# Side-chain swaps in a minibinder against a DUF2605 protein

The target was a DUF2605 domain-containing protein from Cyanophyceae.

Target sequence: MNNSAFPDAEVLKNIFEPLLEDFEYWFGRSLVLLEEEELDFMTDIQKHDLITRVKDTLQAVQTVKMMYKLSGEQVGIEVQALMPWHNLMMECQSVGMRFRQSQAS

Starting binder: EEEEEEEEEEEEEEREAAALFKYEVRLFLILLLLAIEGDSGVAVIYHDGAIFFRSVKGIFEDREEESDDPELKRLVRLFEFLLEELRRRQ

A model of the two together, with the target as the first chain:
Amino acid sequence: MNNSAFPDAEVLKNIFEPLLEDFEYWFGRSLVLLEEEELDFMTDIQKHDLITRVKDTLQAVQTVKMMYKLSGEQVGIEVQALMPWHNLMMECQSVGMRFRQSQAS
Amino acid sequence: EEEEEEEEEEEEEEREAAALFKYEVRLFLILLLLAIEGDSGVAVIYHDGAIFFRSVKGIFEDREEESDDPELKRLVRLFEFLLEELRRRQ
């Protein structure tokens, strides 16, 4: 085996596609929570701002997923796009945790 | 019956935590691959990635010892390989 055993395109596909599906799944779950539940620890302004940002980001994720599939799995994405998606995901997970804690009592 | 409900909730929480952890591993693997292939700034990804990798590596080692998950073991090995490759490309 040569010293350049760098992961090929098939390895990238087996990681990138599940990652995009993870974003879709978790953002989708976050929207259900934000739109369907009472969140007494958030103001109406905070709640609607988060909903808007999640909807916009979910559309961006779905667009990237579509372009990736249409281009023969060769659509490039920049790090600058992935980190904001991740940061928003962590914000949503924090809201979910606070909601579950509010229901435990 | 309450014991069954409590056990079911614990199992769901463990599944969600494991799923979220695998998501994080996949995210940072993709960031590493993008940096190595030269699709974006290598120095920026290495700096931000190195901070996260220290945290993720600790989590990998703890989870790997508690779990016999072959996929997780492969991801950890790939993670270490790519981190060393990125370091060499500086």
């Amino acid at each position: 085996m040569n010293n350049s055993a760098f992961p090929d395109a098939e390895v990238l596909k087996n990681i990138f596609e599940p990652l995009l599906e993870d974003f879709e799944y978790w953002f989708g779950r976050s929207l259900v929570l934000l739109e369907e539940e009472e969140l007494d620890f958030m103001t109406d302004i905070q709640k609607h701002d988060l909903i808007t940002r999640v909807k916009d980001t979910l559309q961006a994720v779905q667009t990237v997923k579509m372009m990736y599939k249409l281009s023969g799995e060769q659509v490039g994405i920049e790090v600058q796009a992935l980190m904001p998606w991740h940061n928003l995901m962590m914000e949503c997970q924090s809201v979910g945790m606070r909601f579950r804690q509010s229901q435990a009592s | 019956e309450e014991e069954e409900e409590e056990e079911e909730e614990e199992e769901e929480e463990e599944r969600e935590a494991a799923a979220l952890f695998k998501y994080e591993v996949r995210l940072f693997l993709i960031l590493l691959l993008l940096a190595i292939e030269g699709d974006s700034g290598v120095a920026v990804i290495y700096h931000d990635g190195a901070i996260f990798f220290r945290s993720v590596k600790g989590i990998f080692e703890d989870r790997e010892e508690e779990s016999d998950d072959p996929e997780l073991k492969r991801l950890v090995r790939l993670f270490e390989f790519l981190l060393e490759e990125l370091r060499r490309r500086q």

All complexes described here were modeled, and every binding outcome is a prediction drawn from them.

## Design 1

Three binder residues changed: arginine 26 to phenylalanine, leucine 33 to glutamine and leucine 82 to threonine. Arg26 had formed a salt bridge with target Asp22 and lain against Ile15, Pro18 and Leu19. Leu33 had touched target Phe6, Pro7 and Leu12, and Leu82 had touched Pro7.

The calculation strongly disfavored this design and found no reliable pose. Losing either the charge pair or the hydrophobic cover could have been responsible.

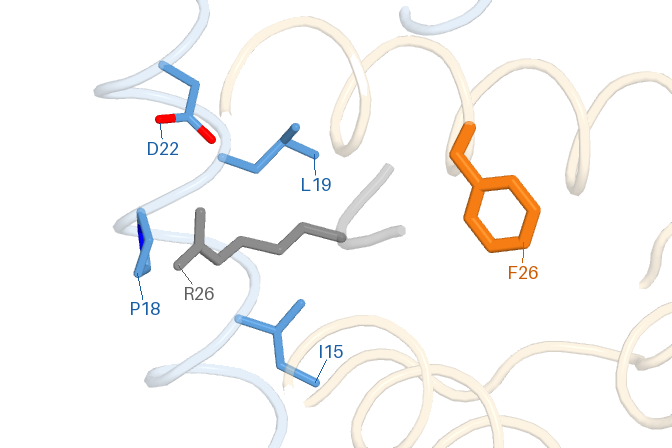
Arginine 26 to phenylalanine, overlaid on the earlier pose near target Ile15, Pro18, Leu19 and Asp22 (old side chain gray, new orange, target blue). The close-ups each come from a single predicted structure, whose polar contacts are dashed; the description keeps to bonds found in a majority of the models.

## Design 2

Binder leucine 27 to tyrosine altered a first-helix residue that met target Leu19, Leu82 and His86.

The predicted effect was positive, making this the reference, or best design so far. Tyr27 gave up Leu19 but kept Leu82 and His86. Its ring may have suited a patch that was partly aliphatic and partly aromatic.

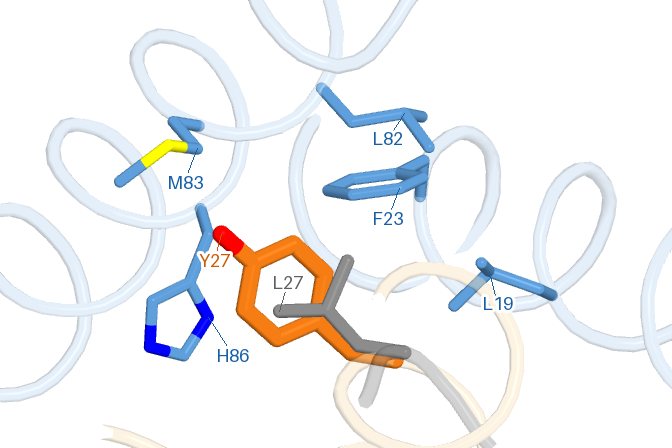
Leucine 27 to tyrosine, with target Leu19, Phe23, Leu82, Met83 and His86.

## Design 3

The binder swaps were tyrosine 23 to arginine and leucine 29 to serine. Tyr23 had sat among target Leu19, Asp22, Phe23, His86 and Met89, hydrogen-bonding to His86. Leu29 had rested on target Ile15.

The predicted effect was strongly negative, with no dependable pose. Arginine probably fitted the ring's largely hydrophobic site poorly, though serine may also have contributed.

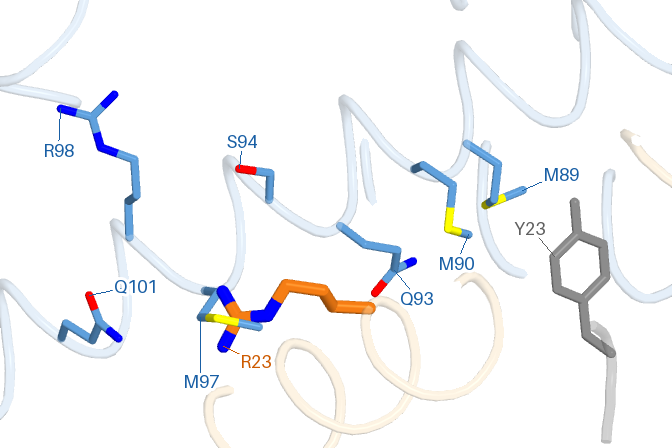
Tyrosine 23 to arginine, overlaid on the earlier pose, with target Met89, Met90, Gln93 and Met97.

## Design 4

The only swap was binder arginine 26 to isoleucine, at the residue paired with target Asp22 beside Ile15, Pro18 and Leu19.

The calculation heavily disfavored it and could not place the binder confidently. Hydrophobicity alone apparently could not replace arginine's reach and charge.

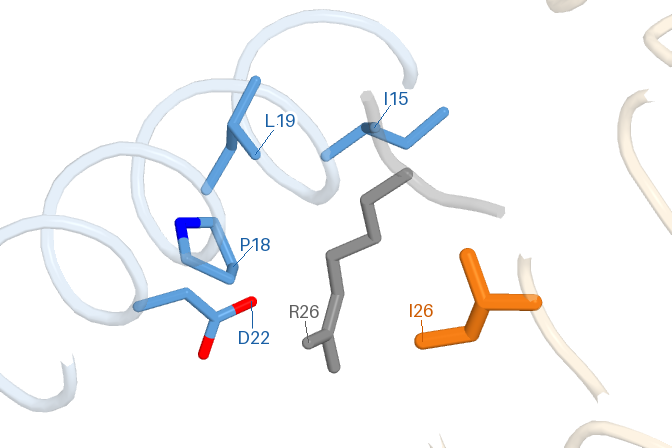
Arginine 26 to isoleucine, overlaid on the earlier pose near target Ile15, Pro18, Leu19 and Asp22.

## Design 5

This design combined binder alanine 19 to glycine with leucine 20 to phenylalanine. Ala19 had grazed target Trp26, while Leu20 had contacted Trp26 and Gln93.

Favored by the calculation, the pair entered the reference. Gly19 still only grazed Trp26, whereas Phe20 added target Met89 and Met90. The larger ring was the likelier cause, though neither swap was tested alone.

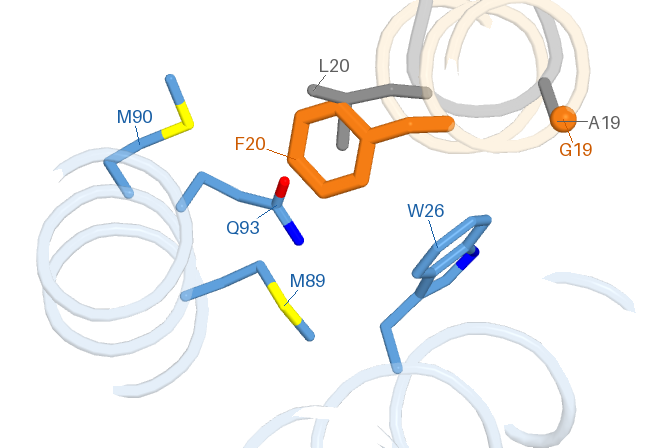
Leucine 20 to phenylalanine and alanine 19 to glycine, with target Trp26, Met89, Met90 and Gln93.

## Design 6

Binder glutamate 16 to asparagine accompanied arginine 26 to leucine. The old residues had formed salt bridges with target Arg29 and Asp22, respectively, and Glu16 had also touched Trp26.

The predicted effect was sharply negative, and no trustworthy pose emerged. Both charge pairs were removed, but Design 4 suggested that losing Arg26 could suffice.

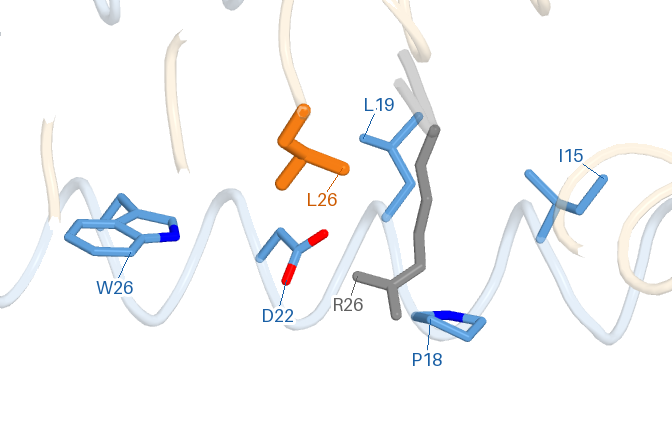
Arginine 26 to leucine, overlaid on the earlier pose near target Ile15, Leu19, Asp22 and Trp26.

## Design 7

The binder took leucine 29 to isoleucine, isoleucine 30 to valine and glycine 38 to glutamate. Leu29 had touched target Ile15, and Ile30 had touched Ile15, Phe16 and Leu19. Gly38 had lacked a steady partner.

The calculation favored the combination, which became the reference. Ile29 retained Ile15, and Val30 traded Ile15 for target Leu82. Glu38 leaned on target Val79 and hydrogen-bonded to its backbone. That new anchor plausibly helped, but its share could not be separated.

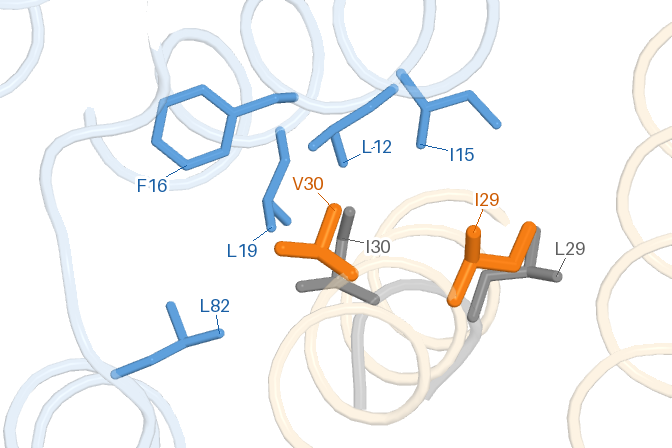
Isoleucine 30 to valine and leucine 29 to isoleucine, with target Leu12, Ile15, Phe16, Leu19 and Leu82.

## Design 8

Binder glutamate 37 to arginine reversed the charge of a residue with no steady target contact in the reference.

The predicted effect was negative. Arg37 only brushed target Pro7. Binder Val42 and Leu78 gained contacts, but Tyr23 lost target Trp26, and Val30 and Leu31 lost target Leu82. The arginine may have disturbed packing further along the helix.

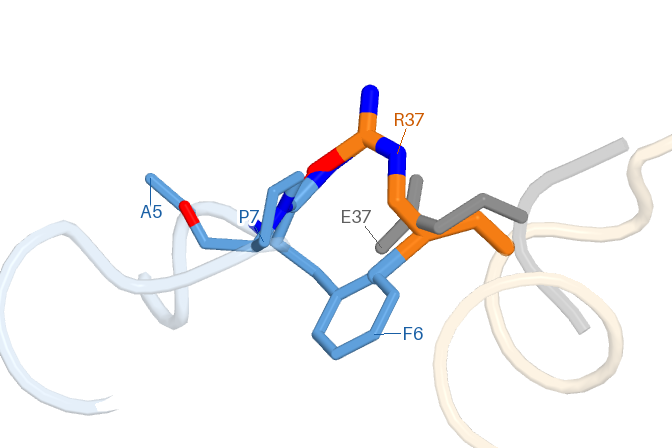
Glutamate 37 to arginine, with target Ala5, Phe6 and Pro7.

## Design 9

Binder glutamate 16 to aspartate shortened the partner of target Arg29, while glutamate 37 to arginine again replaced an unengaged residue.

This pairing was disfavored by the calculation. Asp16 preserved the salt bridge and Arg37 skimmed Pro7, while binder Leu31 lost target Leu82 and Met83. The resemblance to Design 8 implicated Arg37.

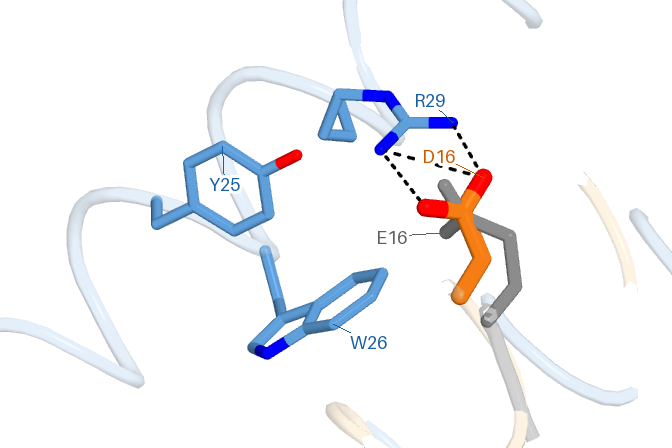
Glutamate 16 to aspartate, with target Tyr25, Trp26 and Arg29.

## Design 10

Binder isoleucine 29 to histidine and leucine 75 to methionine, the latter in the third helix, changed residues that both rested on target Ile15.

A large negative effect was predicted. The pose shifted, and neither replacement held a steady target contact. Ile15 seemed to prefer branched hydrophobic neighbors, though either swap could have been the cause.

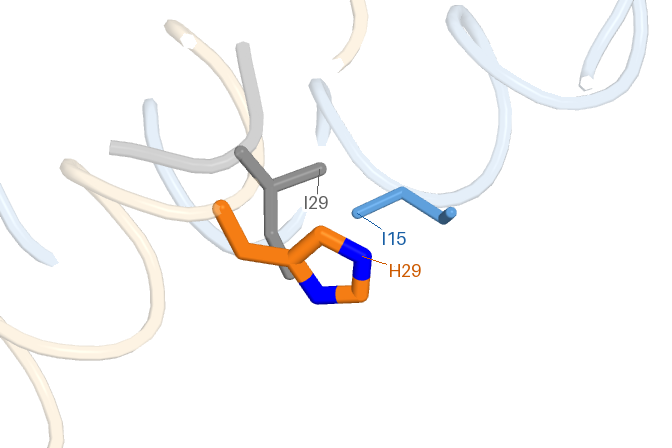
Isoleucine 29 to histidine, with target Ile15.

## Design 11

The binder swaps were glutamate 16 to aspartate, serine 40 to arginine and glutamate 85 to lysine. Glu16 had paired with target Arg29, loop residue Ser40 had no steady partner, and Glu85 had grazed target Phe6.

The calculation disfavored the set. Asp16 kept Arg29 and touched Trp26, while Arg40 and Lys85 made no lasting contact. Binder Leu31 lost target Leu82, for reasons the local contacts did not explain.

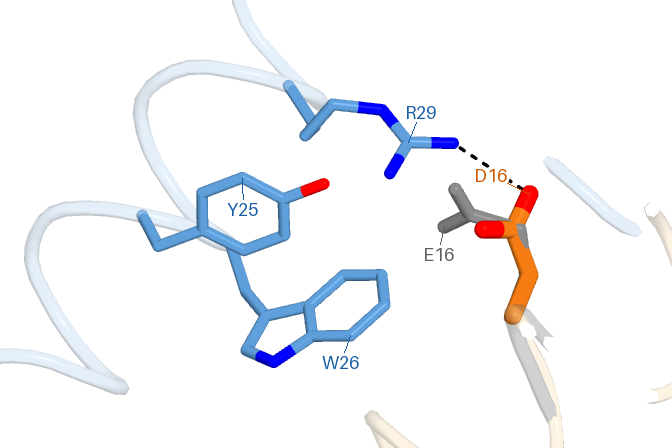
Glutamate 16 to aspartate beside target Tyr25, Trp26 and Arg29.

## Design 12

Binder glutamate 37 to methionine and glutamate 85 to tryptophan replaced an unengaged residue and one skimming target Phe6.

The predicted effect was neutral, so the reference stayed. Met37 reached target Leu12 and Trp85 settled against Phe6, while binder Val30 lost target Leu82. Extra hydrophobic contact at this edge apparently offered no net benefit.

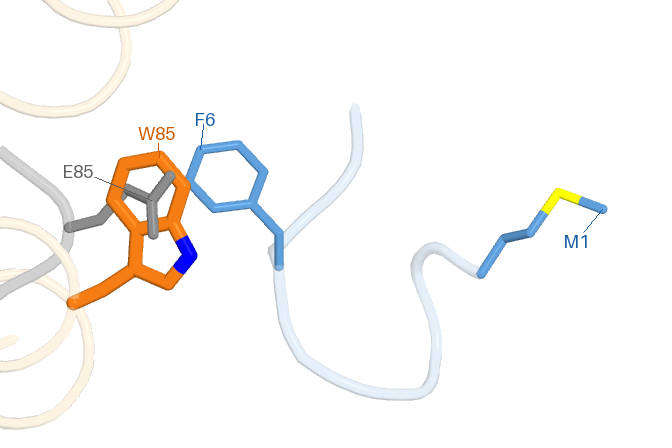
Glutamate 85 to tryptophan, with target Met1 and Phe6.

## Design 13

This design carried binder phenylalanine 20 to leucine, tyrosine 27 to arginine and valine 30 to threonine. Phe20 had contacted target Trp26, Met89, Met90 and Gln93; Tyr27, Leu82 and His86; and Val30, Phe16, Leu19 and Leu82.

It was strongly disfavored by the calculation. Leu20 retained only Trp26 and Arg27 only His86. Thr30 exchanged its hydrophobic contacts for a hydrogen bond to His86, which probably could not repay the packing lost across these positions.

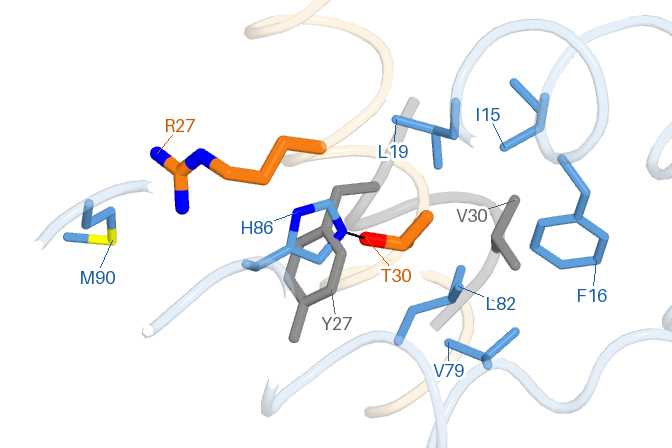
Valine 30 to threonine and tyrosine 27 to arginine, with target Phe16, Leu19, Leu82 and His86.

## Design 14

Binder glutamate 6 to threonine came with leucine 31 to valine and glutamate 85 to lysine. Glu6 had no steady partner, Leu31 had met target Val79, Leu82 and Met83, and Glu85 had brushed Phe6.

The calculation was essentially indifferent, and nothing was carried forward. Thr6 stayed unengaged, Lys85 lay against Phe6, and Val31 lost Met83. Keeping Val79 and Leu82 may have been enough.

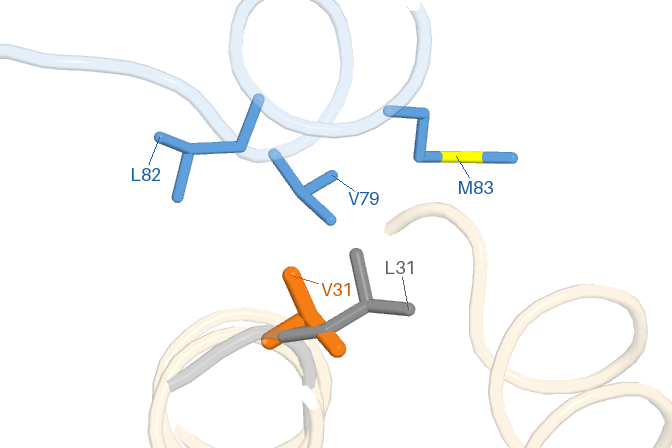
Leucine 31 to valine, with target Val79, Leu82 and Met83.

## Design 15

Binder glutamate 16 to aspartate was tried alone, at the salt bridge to target Arg29.

The prediction hardly changed, and the reference stood. Asp16 held the bridge and touched target Trp26. Either acid seemed adequate, pointing to the accompanying swaps as the trouble in Designs 9 and 11.

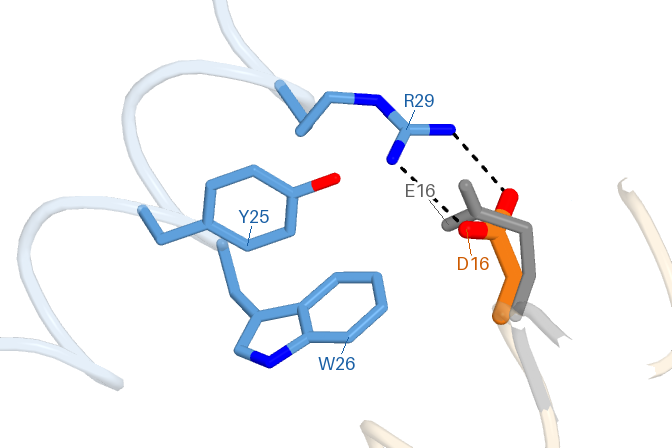
Glutamate 16 to aspartate, shown with target Tyr25, Trp26 and Arg29.

## Design 16

The binder swaps were isoleucine 36 to leucine, glutamate 37 to arginine and isoleucine 45 to valine. Ile36 had contacted target Phe6, Glu37 had been unengaged, and second-helix Ile45 had touched target Val79 and Met83.

The predicted effect was negative. Leu36 merely brushed Phe6, Arg37 grazed Leu12, and Val45 lost Val79. Binder Leu31 again lost target Leu82, as in every Arg37 design, although the other swaps may have added to the cost.

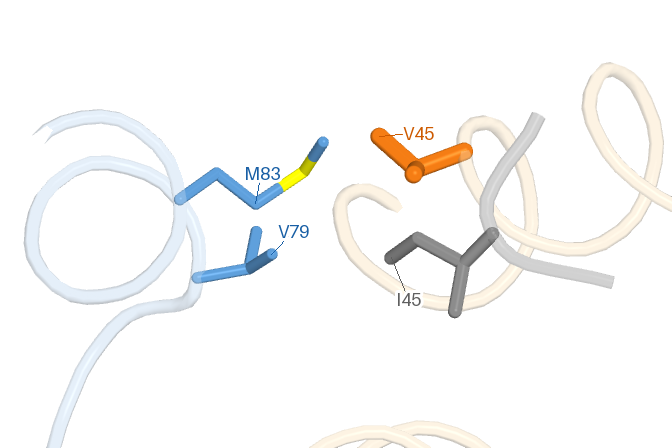
Isoleucine 45 to valine, with target Val79 and Met83.

## What the predictions favor

Design 7 was the best overall, strongly favored over the start and with a confidently modeled interface. It carried Gly19, Phe20, Tyr27, Ile29, Val30 and Glu38.

Final binder: EEEEEEEEEEEEEEREAAGFFKYEVRYFIVLLLLAIEEDSGVAVIYHDGAIFFRSVKGIFEDREEESDDPELKRLVRLFEFLLEELRRRQ

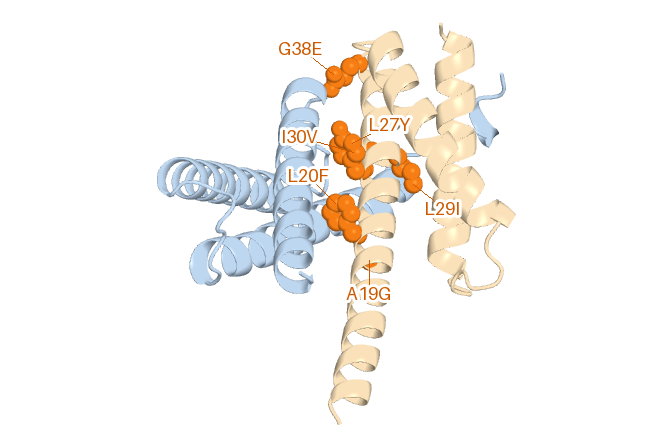
The whole final complex, target pale blue and binder pale orange, with changed side chains as orange spheres.

The predictions favored a mostly hydrophobic face on the binder's first helix. Aromatic rings suited position 20 against target Trp26, Met89 and Met90, and positions 23 and 27 around His86. Branched hydrophobic residues suited 29 and 75 at target Ile15, 30 at Phe16 and Leu19, and 31 at Val79 and Leu82, though much of this evidence came from combined swaps.

Among charged residues, the calculation favored arginine at 26 facing target Asp22 and accepted either acid at 16 facing Arg29. Glutamate at 38, bonded to the Val79 backbone, belonged to a favored combination. The changes to avoid were hydrophobic replacements for Arg26, arginine at 37, and sets of swaps that put polar or charged side chains into the hydrophobic face.